User: A tryptophan sits on one of the helices at this site, near two phenylalanines. What can a 66-residue minibinder do with such a surface? The target is an HTH marR-type domain-containing protein from Actinomycetes.

Target sequence: MASKKMGVSTTGDWDTWLRFFATGLAASARDTEARLLELLAVQTRSKERIRQARLRADNAMRLVDFALDRPIFTVRQVERALEVTCPRANSLVRQLVDLGILRQFDEGSCSREFAAPDVVAVLLRP

Starting binder: MIFYVLTLEFERFLARYAERQARAGADPDRTPRMVALSRRPFRALIRPLRRIFDRFNGGRRHRRDR

Co-folded model of the target and the binder:
Amino acid sequence: MASKKMGVSTTGDWDTWLRFFATGLAASARDTEARLLELLAVQTRSKERIRQARLRADNAMRLVDFALDRPIFTVRQVERALEVTCPRANSLVRQLVDLGILRQFDEGSCSREFAAPDVVAVLLRP
Amino acid sequence: MIFYVLTLEFERFLARYAERQARAGADPDRTPRMVALSRRPFRALIRPLRRIFDRFNGGRRHRRDR
Repeated sequence: MASKKMGVSTTGDWDTWLRFFATGLAASARDTEARLLELLAVQTRSKERIRQARLRADNAMRLVDFALDRPIFTVRQVERALEVTCPRANSLVRQLVDLGILRQFDEGSCSREFAAPDVVAVLLRP
Repeated sequence: MIFYVLTLEFERFLARYAERQARAGADPDRTPRMVALSRRPFRALIRPLRRIFDRFNGGRRHRRDR
């Protein structure tokens, strides 16, 4: 039994950290709401571009939602999440790259990674 | 996505806290320890965020276009 990692009775330090951490989380949650509203605007714009391009909307819309949920992803992750074949996933990703909704950013590597630049911009904005 | 955004906002909270402590002349060893300890629950999310930040800011700011 004896986890001798460190004194479990350092309650003063533990409580101080927990209060700081919880305070930080509460403050951060307020700022998170504002940024999530910006991400919803990106979602709306991206889905409108898909409609205007007359793409088959069901899987393209699902890919937009996936890209909002994962900032960086691979085609293999798209295959799994959307339950489509590899050629279909590649085609969907390429279609959204052509629309400017997605961008490949890991060129020169064996691993091909993609992101939505508008989503990234919201995340990186100070 | 909500966890990524929360992690990002929390990192910004930590940066503001550290800056305020430095201006107030707080203990220079305590503040980094408090910050480092607070990052531990978010480790799995911080790495992907750093990759995004480095990829989009580093390449844009300094590197020539080719």

Reply: All structures and binding outcomes here come from computation, and none is measured. The binder's first helix lies along the target's F20 to L36, while its second reaches that tryptophan, W17, and F21.

User: Is R12Y with M34Y an upgrade on the starting binder?

Reply: No, it's a large predicted downgrade. The binder's R12 hydrogen-bonds to the target backbone at L123, L124 and R125, and its M34 rests against the target's W17 and F20. Stiff rings may suit neither spot, but the mutant has no reliable pose to show which matters.

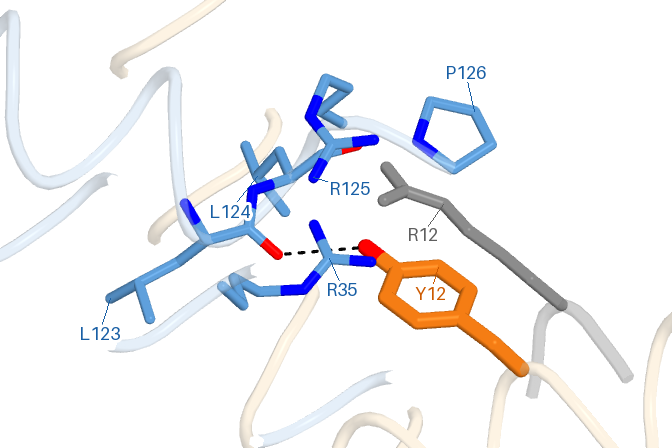
R12Y near the target's R35 and L123 to P126, with the old side chain gray, the new one orange and target residues blue. The close-ups each come from a single predicted structure, whose polar contacts are dashed; the text goes by what most predictions agree on, which may be fewer bonds.

User: Does R61F make a better or a worse binder?

Reply: Neither; predicted binding stays comparable. Position 61, late in the second helix, makes no lasting target contact as arginine or phenylalanine.

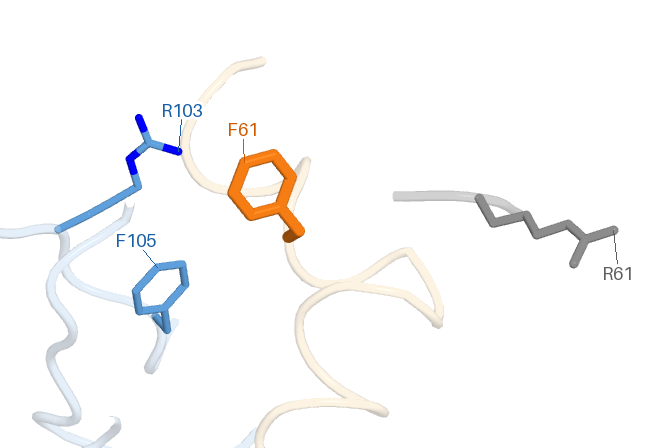
R61F with the target's R103 and F105, the old binder overlaid on the new pose.

User: Is V5A with E9H likely to hurt?

Reply: Yes, badly, in the prediction, and no dependable pose emerges. In the first helix, V5 nestles against the target's T32, R35 and L36, and E9 forms a salt bridge with R35. Alanine offers less packing surface and histidine lacks the negative charge, so either could contribute.

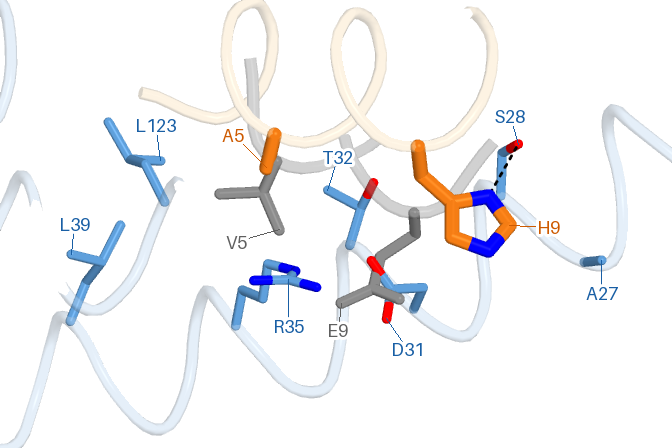
E9H and V5A near the target's S28, D31, T32 and R35.

User: Is E9D with I52R an upgrade?

Reply: No, it's a predicted downgrade. The shorter D9 keeps the bridge to the target's R35 and hydrogen-bonds to T32, but leaves S28. In the second helix, R52 gives up isoleucine's contact with the target's P71 and pairs with E113. The pose shifts and the binder's I2 leaves the target's L36, so the new polar bonds may not repay the disturbed packing.

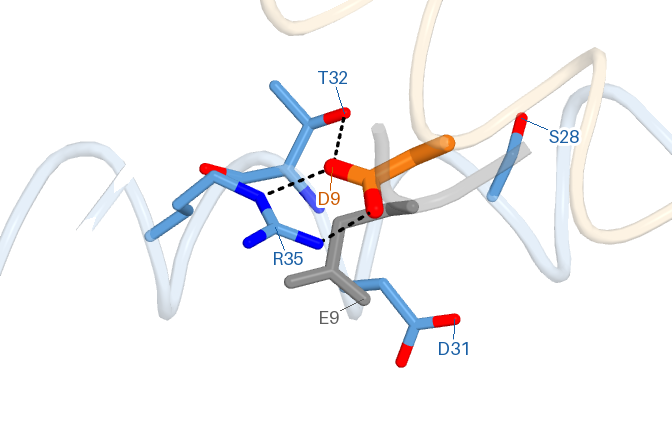
E9D with the target's S28, D31, T32 and R35.

User: Better or worse with R12L and Y17N?

Reply: A much worse binder, as modelled, with no trustworthy placement. Leucine's side chain cannot make R12's hydrogen bonds to the target backbone, and asparagine lacks the ring that the binder's Y17 lays against the target's F20. Either loss could matter.

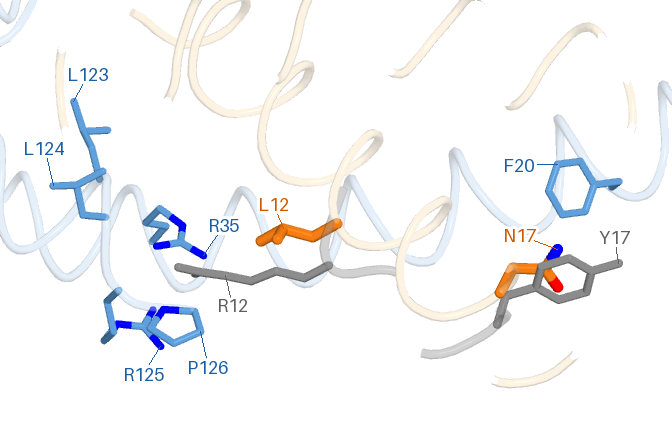
R12L and Y17N with the target's F20, R35 and L123 to P126.

User: Would L6F hurt the interaction?

Reply: Yes, it is predicted to hurt severely. The binder's L6 lies against the target's L25 and S28. A larger ring may be hard to accommodate in this particular design, though the mutant's pose is too uncertain to tell.

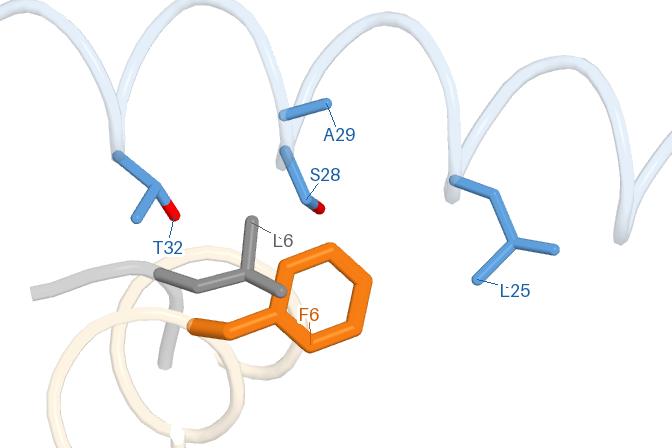
L6F among the target's L25, S28, A29 and T32.

User: Is L37R an upgrade?

Reply: No, it's a steep computed downgrade, with no settled pose. L37, in the second helix, leans on the target's W17. That indole ring probably favors a compact, greasy neighbor here over a long, charged one.

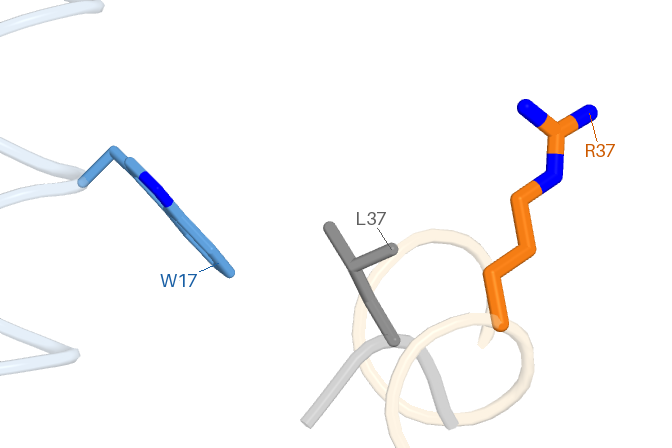
L37R beside the target's W17.

User: Does R51I make the binder better or worse?

Reply: Neither; it is expected to bind about as well. The second helix loses R51's salt bridge to the target's E113, and isoleucine only grazes I72. The bridge seems to add little.

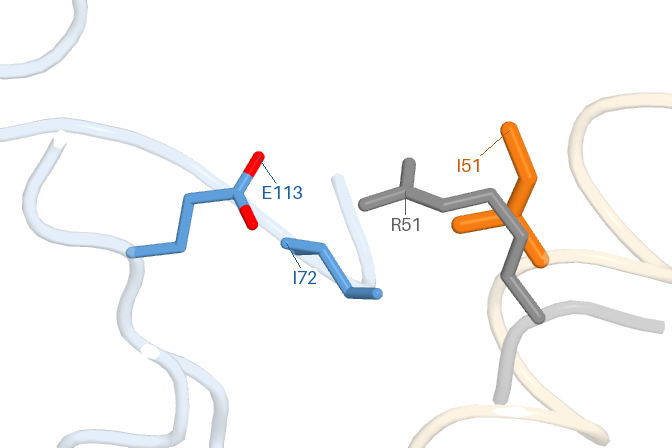
R51I with the target's I72 and E113.

User: Is I2T with S38W likely to hurt?

Reply: Yes, predicted binding drops sharply, leaving no clear pose. The binder's I2 touches the target's L36, and its S38 hydrogen-bonds to W17. Threonine is less hydrophobic and tryptophan may crowd the target's ring, but the effects cannot be separated.

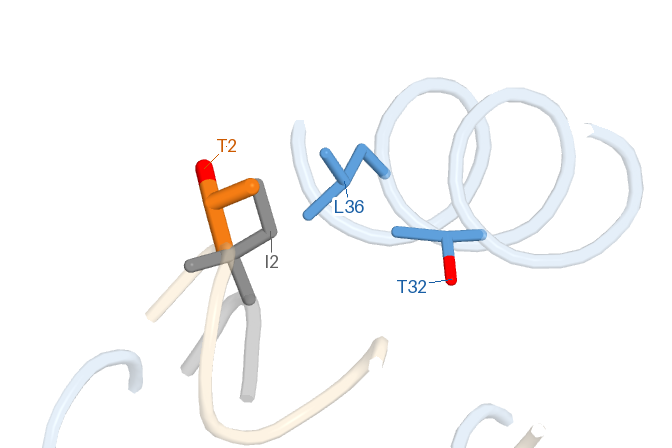
I2T near the target's T32 and L36.

User: Is Y4R an upgrade?

Reply: Yes, it's a predicted upgrade, and the mutant becomes the best design so far. Early in the first helix, tyrosine hardly reaches the target's D69, whereas arginine hydrogen-bonds to its backbone. A long, positive side chain plausibly suits this acidic spot. The binder's L6 and E9 also pick up the target's T32, while a few contacts go, including R51's bridge to E113.

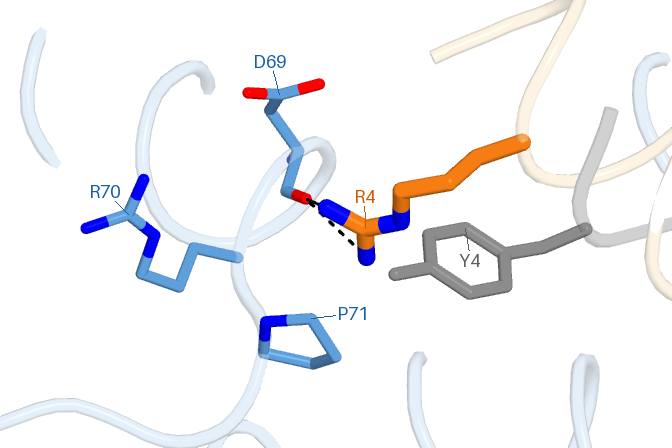
Y4R beside the target's D69, R70 and P71.

User: On that background, do L6F and P41A make a better or a worse binder?

Reply: A better binder by prediction, so both join R4 in the best design so far. F6 keeps leucine's contacts with the target's S28 and T32 and adds A29. A41 touches the target's W17 and F21 as proline does, and may let the second helix form more regularly. Since L6F alone fares badly in the starting design, the ring's value seems to depend on R4, A41 or both. Neither new substitution can take the credit alone.

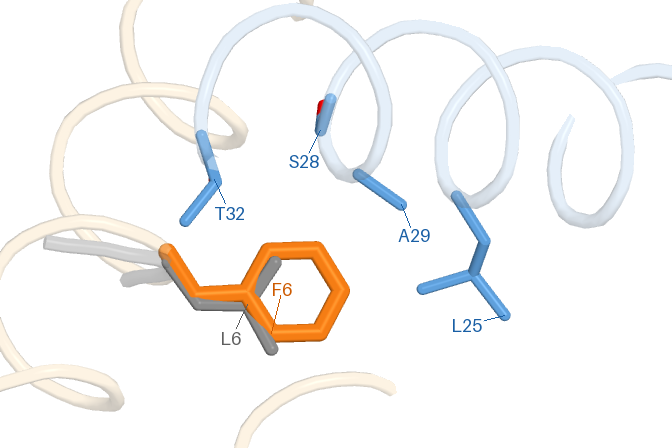
L6F with the target's L25, S28, A29 and T32.

User: Would E9Q hurt?

Reply: No, the modelled interaction stays about the same, so E9 remains. Glutamine still lies against the target's S28 and D31, though it leaves T32. It gives up the salt bridge to R35 but also escapes the like charge of D31, and these effects may cancel.

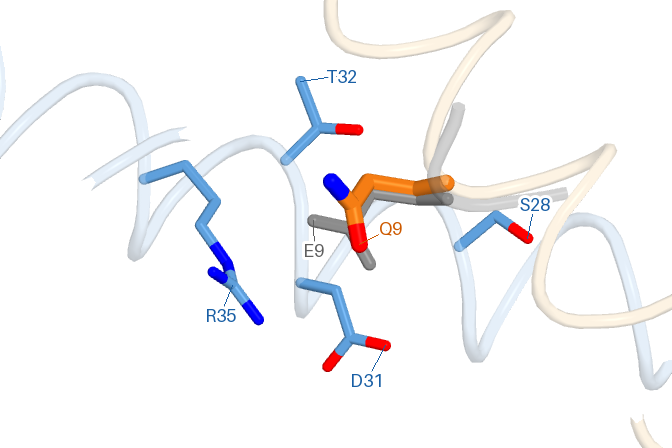
E9Q with the target's S28, D31, T32 and R35.

User: Is F6Q with R12N an upgrade over the best design so far?

Reply: No, it's a major predicted downgrade. Q6 hydrogen-bonds to the target's S28 and T32 but loses A29. N12 merely brushes the target's R35, and the bonds to the L123 and R125 backbone vanish. The new hydrogen bonds apparently cannot replace the ring's packing and arginine's reach together.

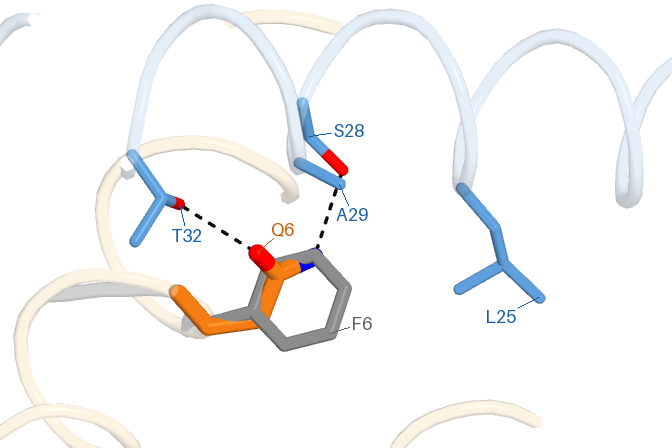
F6Q with the target's L25, S28, A29 and T32.

User: Better or worse with E9Q and L37P?

Reply: Far worse in the prediction, with no convincing pose. E9Q alone is neutral, which points to L37P. Proline removes the leucine resting on the target's W17 and probably distorts the second helix.

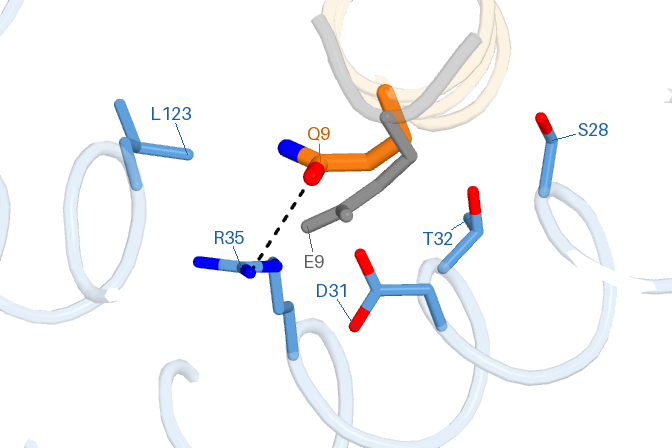
E9Q near the target's S28, D31, T32, R35 and L123.

User: Is E9K with M34S likely to hurt?

Reply: Yes, it is expected to hurt a great deal. K9 puts a positive charge beside the target's R35, replacing a salt bridge with likely repulsion. S34 scarcely touches the target's W17 and loses methionine's contact with F20. The pose shifts too, taking the binder's V5 off L36 and F6 off T32. Both substitutions are plausible causes.

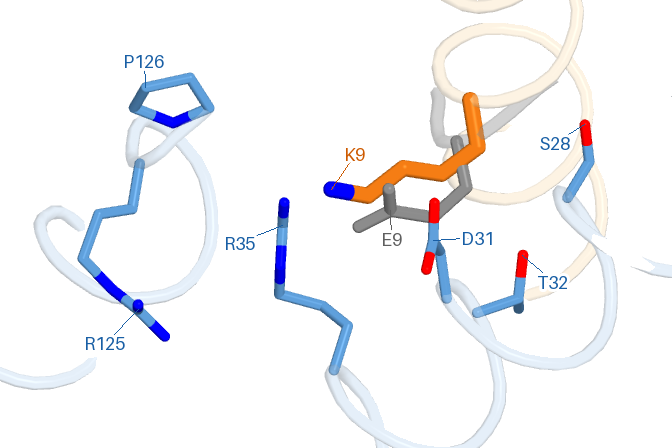
E9K with the target's S28, D31, T32, R35, R125 and P126.

User: Is D65I an upgrade?

Reply: No, it's a sideways move in predicted binding. Neither residue holds a target contact from the binder's tail. The binder's M1 loses touch with the target's D69, at no evident cost.

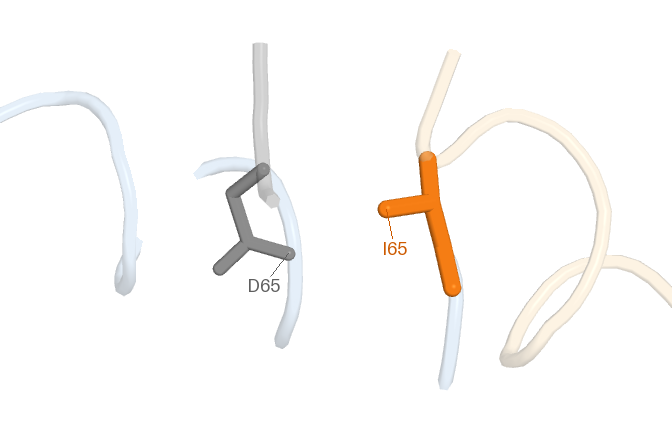
D65I, the old binder overlaid on the new pose, with no target residue close enough to draw.

User: Do M1R and D65Q make a better or a worse binder?

Reply: A much worse one, as computed. At the binder's tip, R1 forms a salt bridge with the target's D69 but abandons methionine's packing on L39 and L68. Position 65 still has no steady contact, so that lost hydrophobic packing is the likelier cause.

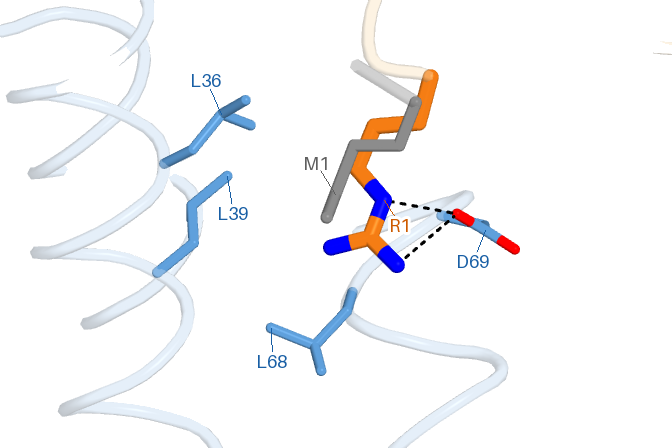
M1R with the target's L36, L39, L68 and D69.

User: Would F6E with R16W hurt?

Reply: Yes, heavily, in the prediction, and the binder cannot be placed reliably. Glutamate brings a charge to where F6 covers the target's S28, A29 and T32. Tryptophan removes the first helix's salt bridge from R16 to the target's D31. Either could be costly.

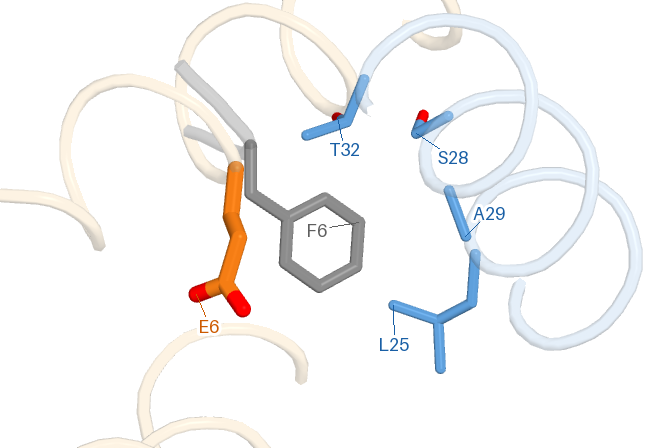
F6E with the target's L25, S28, A29 and T32, the mutant overlaid on the earlier design's pose.

User: Is F6A with S38N an upgrade?

Reply: No, it's a predicted downgrade. A6 retains only a faint touch on the target's T32. N38 keeps serine's hydrogen bond to the target's W17 and adds packing on W17, F20 and F21, while the binder's L14 loses F20. The missing ring may outweigh those gains, though neither substitution is tested alone.

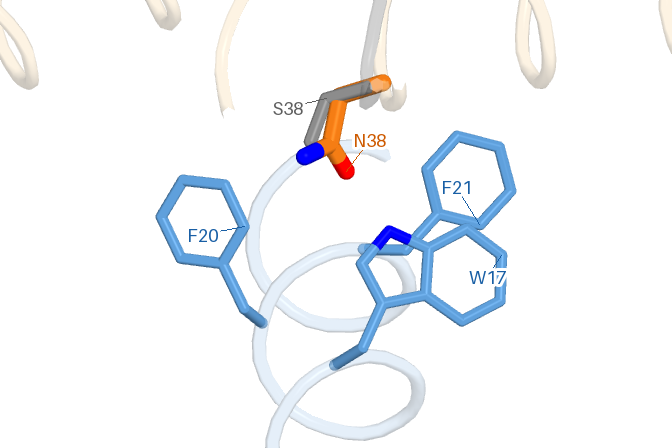
S38N with the target's W17, F20 and F21.

User: Which design comes out best overall?

Reply: The one carrying Y4R, L6F and P41A. Its predicted binding is far better than the starting binder's, and its interface is modelled with confidence, with R4 also forming a salt bridge to the target's D69.

Final binder: MIFRVFTLEFERFLARYAERQARAGADPDRTPRMVALSRRAFRALIRPLRRIFDRFNGGRRHRRDR

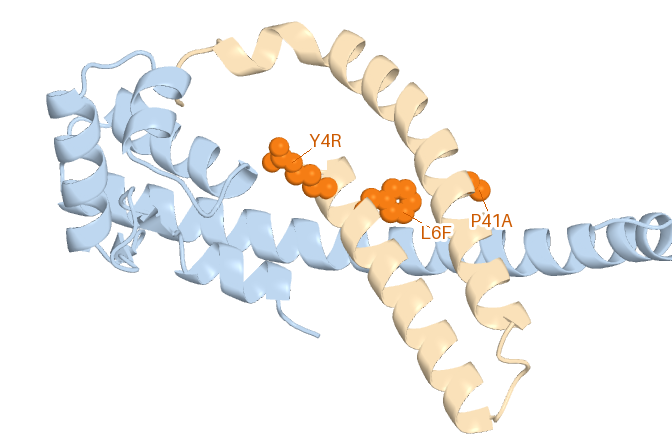
The whole final complex, target pale blue and binder pale orange, with side chains that differ from the start as orange spheres.

User: What does this target want from a binder?

Reply: The predictions favor hydrophobic cover for the target's W17, F20 and F21, supplied by the binder's M34, L37 and A41, with a small hydrogen-bonding residue at 38. The binder's F10, F13, L14 and F42 line the same patch, though none is varied. Further along, they favor nonpolar M1, I2 and V5 against the target's T32 to L39, and phenylalanine at 6 when R4 and A41 accompany it.

Among polar contacts, they favor arginine at binder position 4 for the target's D69, and glutamate or glutamine at 9. Keeping R12 for the backbone around the target's L123 and R16 for D31 also looks prudent, although both are only changed alongside other residues. Binder positions 51, 61 and 65 tolerate the hydrophobic replacements tried.

The predictions argue against arginine or proline at binder position 37 and, less certainly, against lysine at 9, small or polar residues at 6, and trading hydrophobic packing for a salt bridge.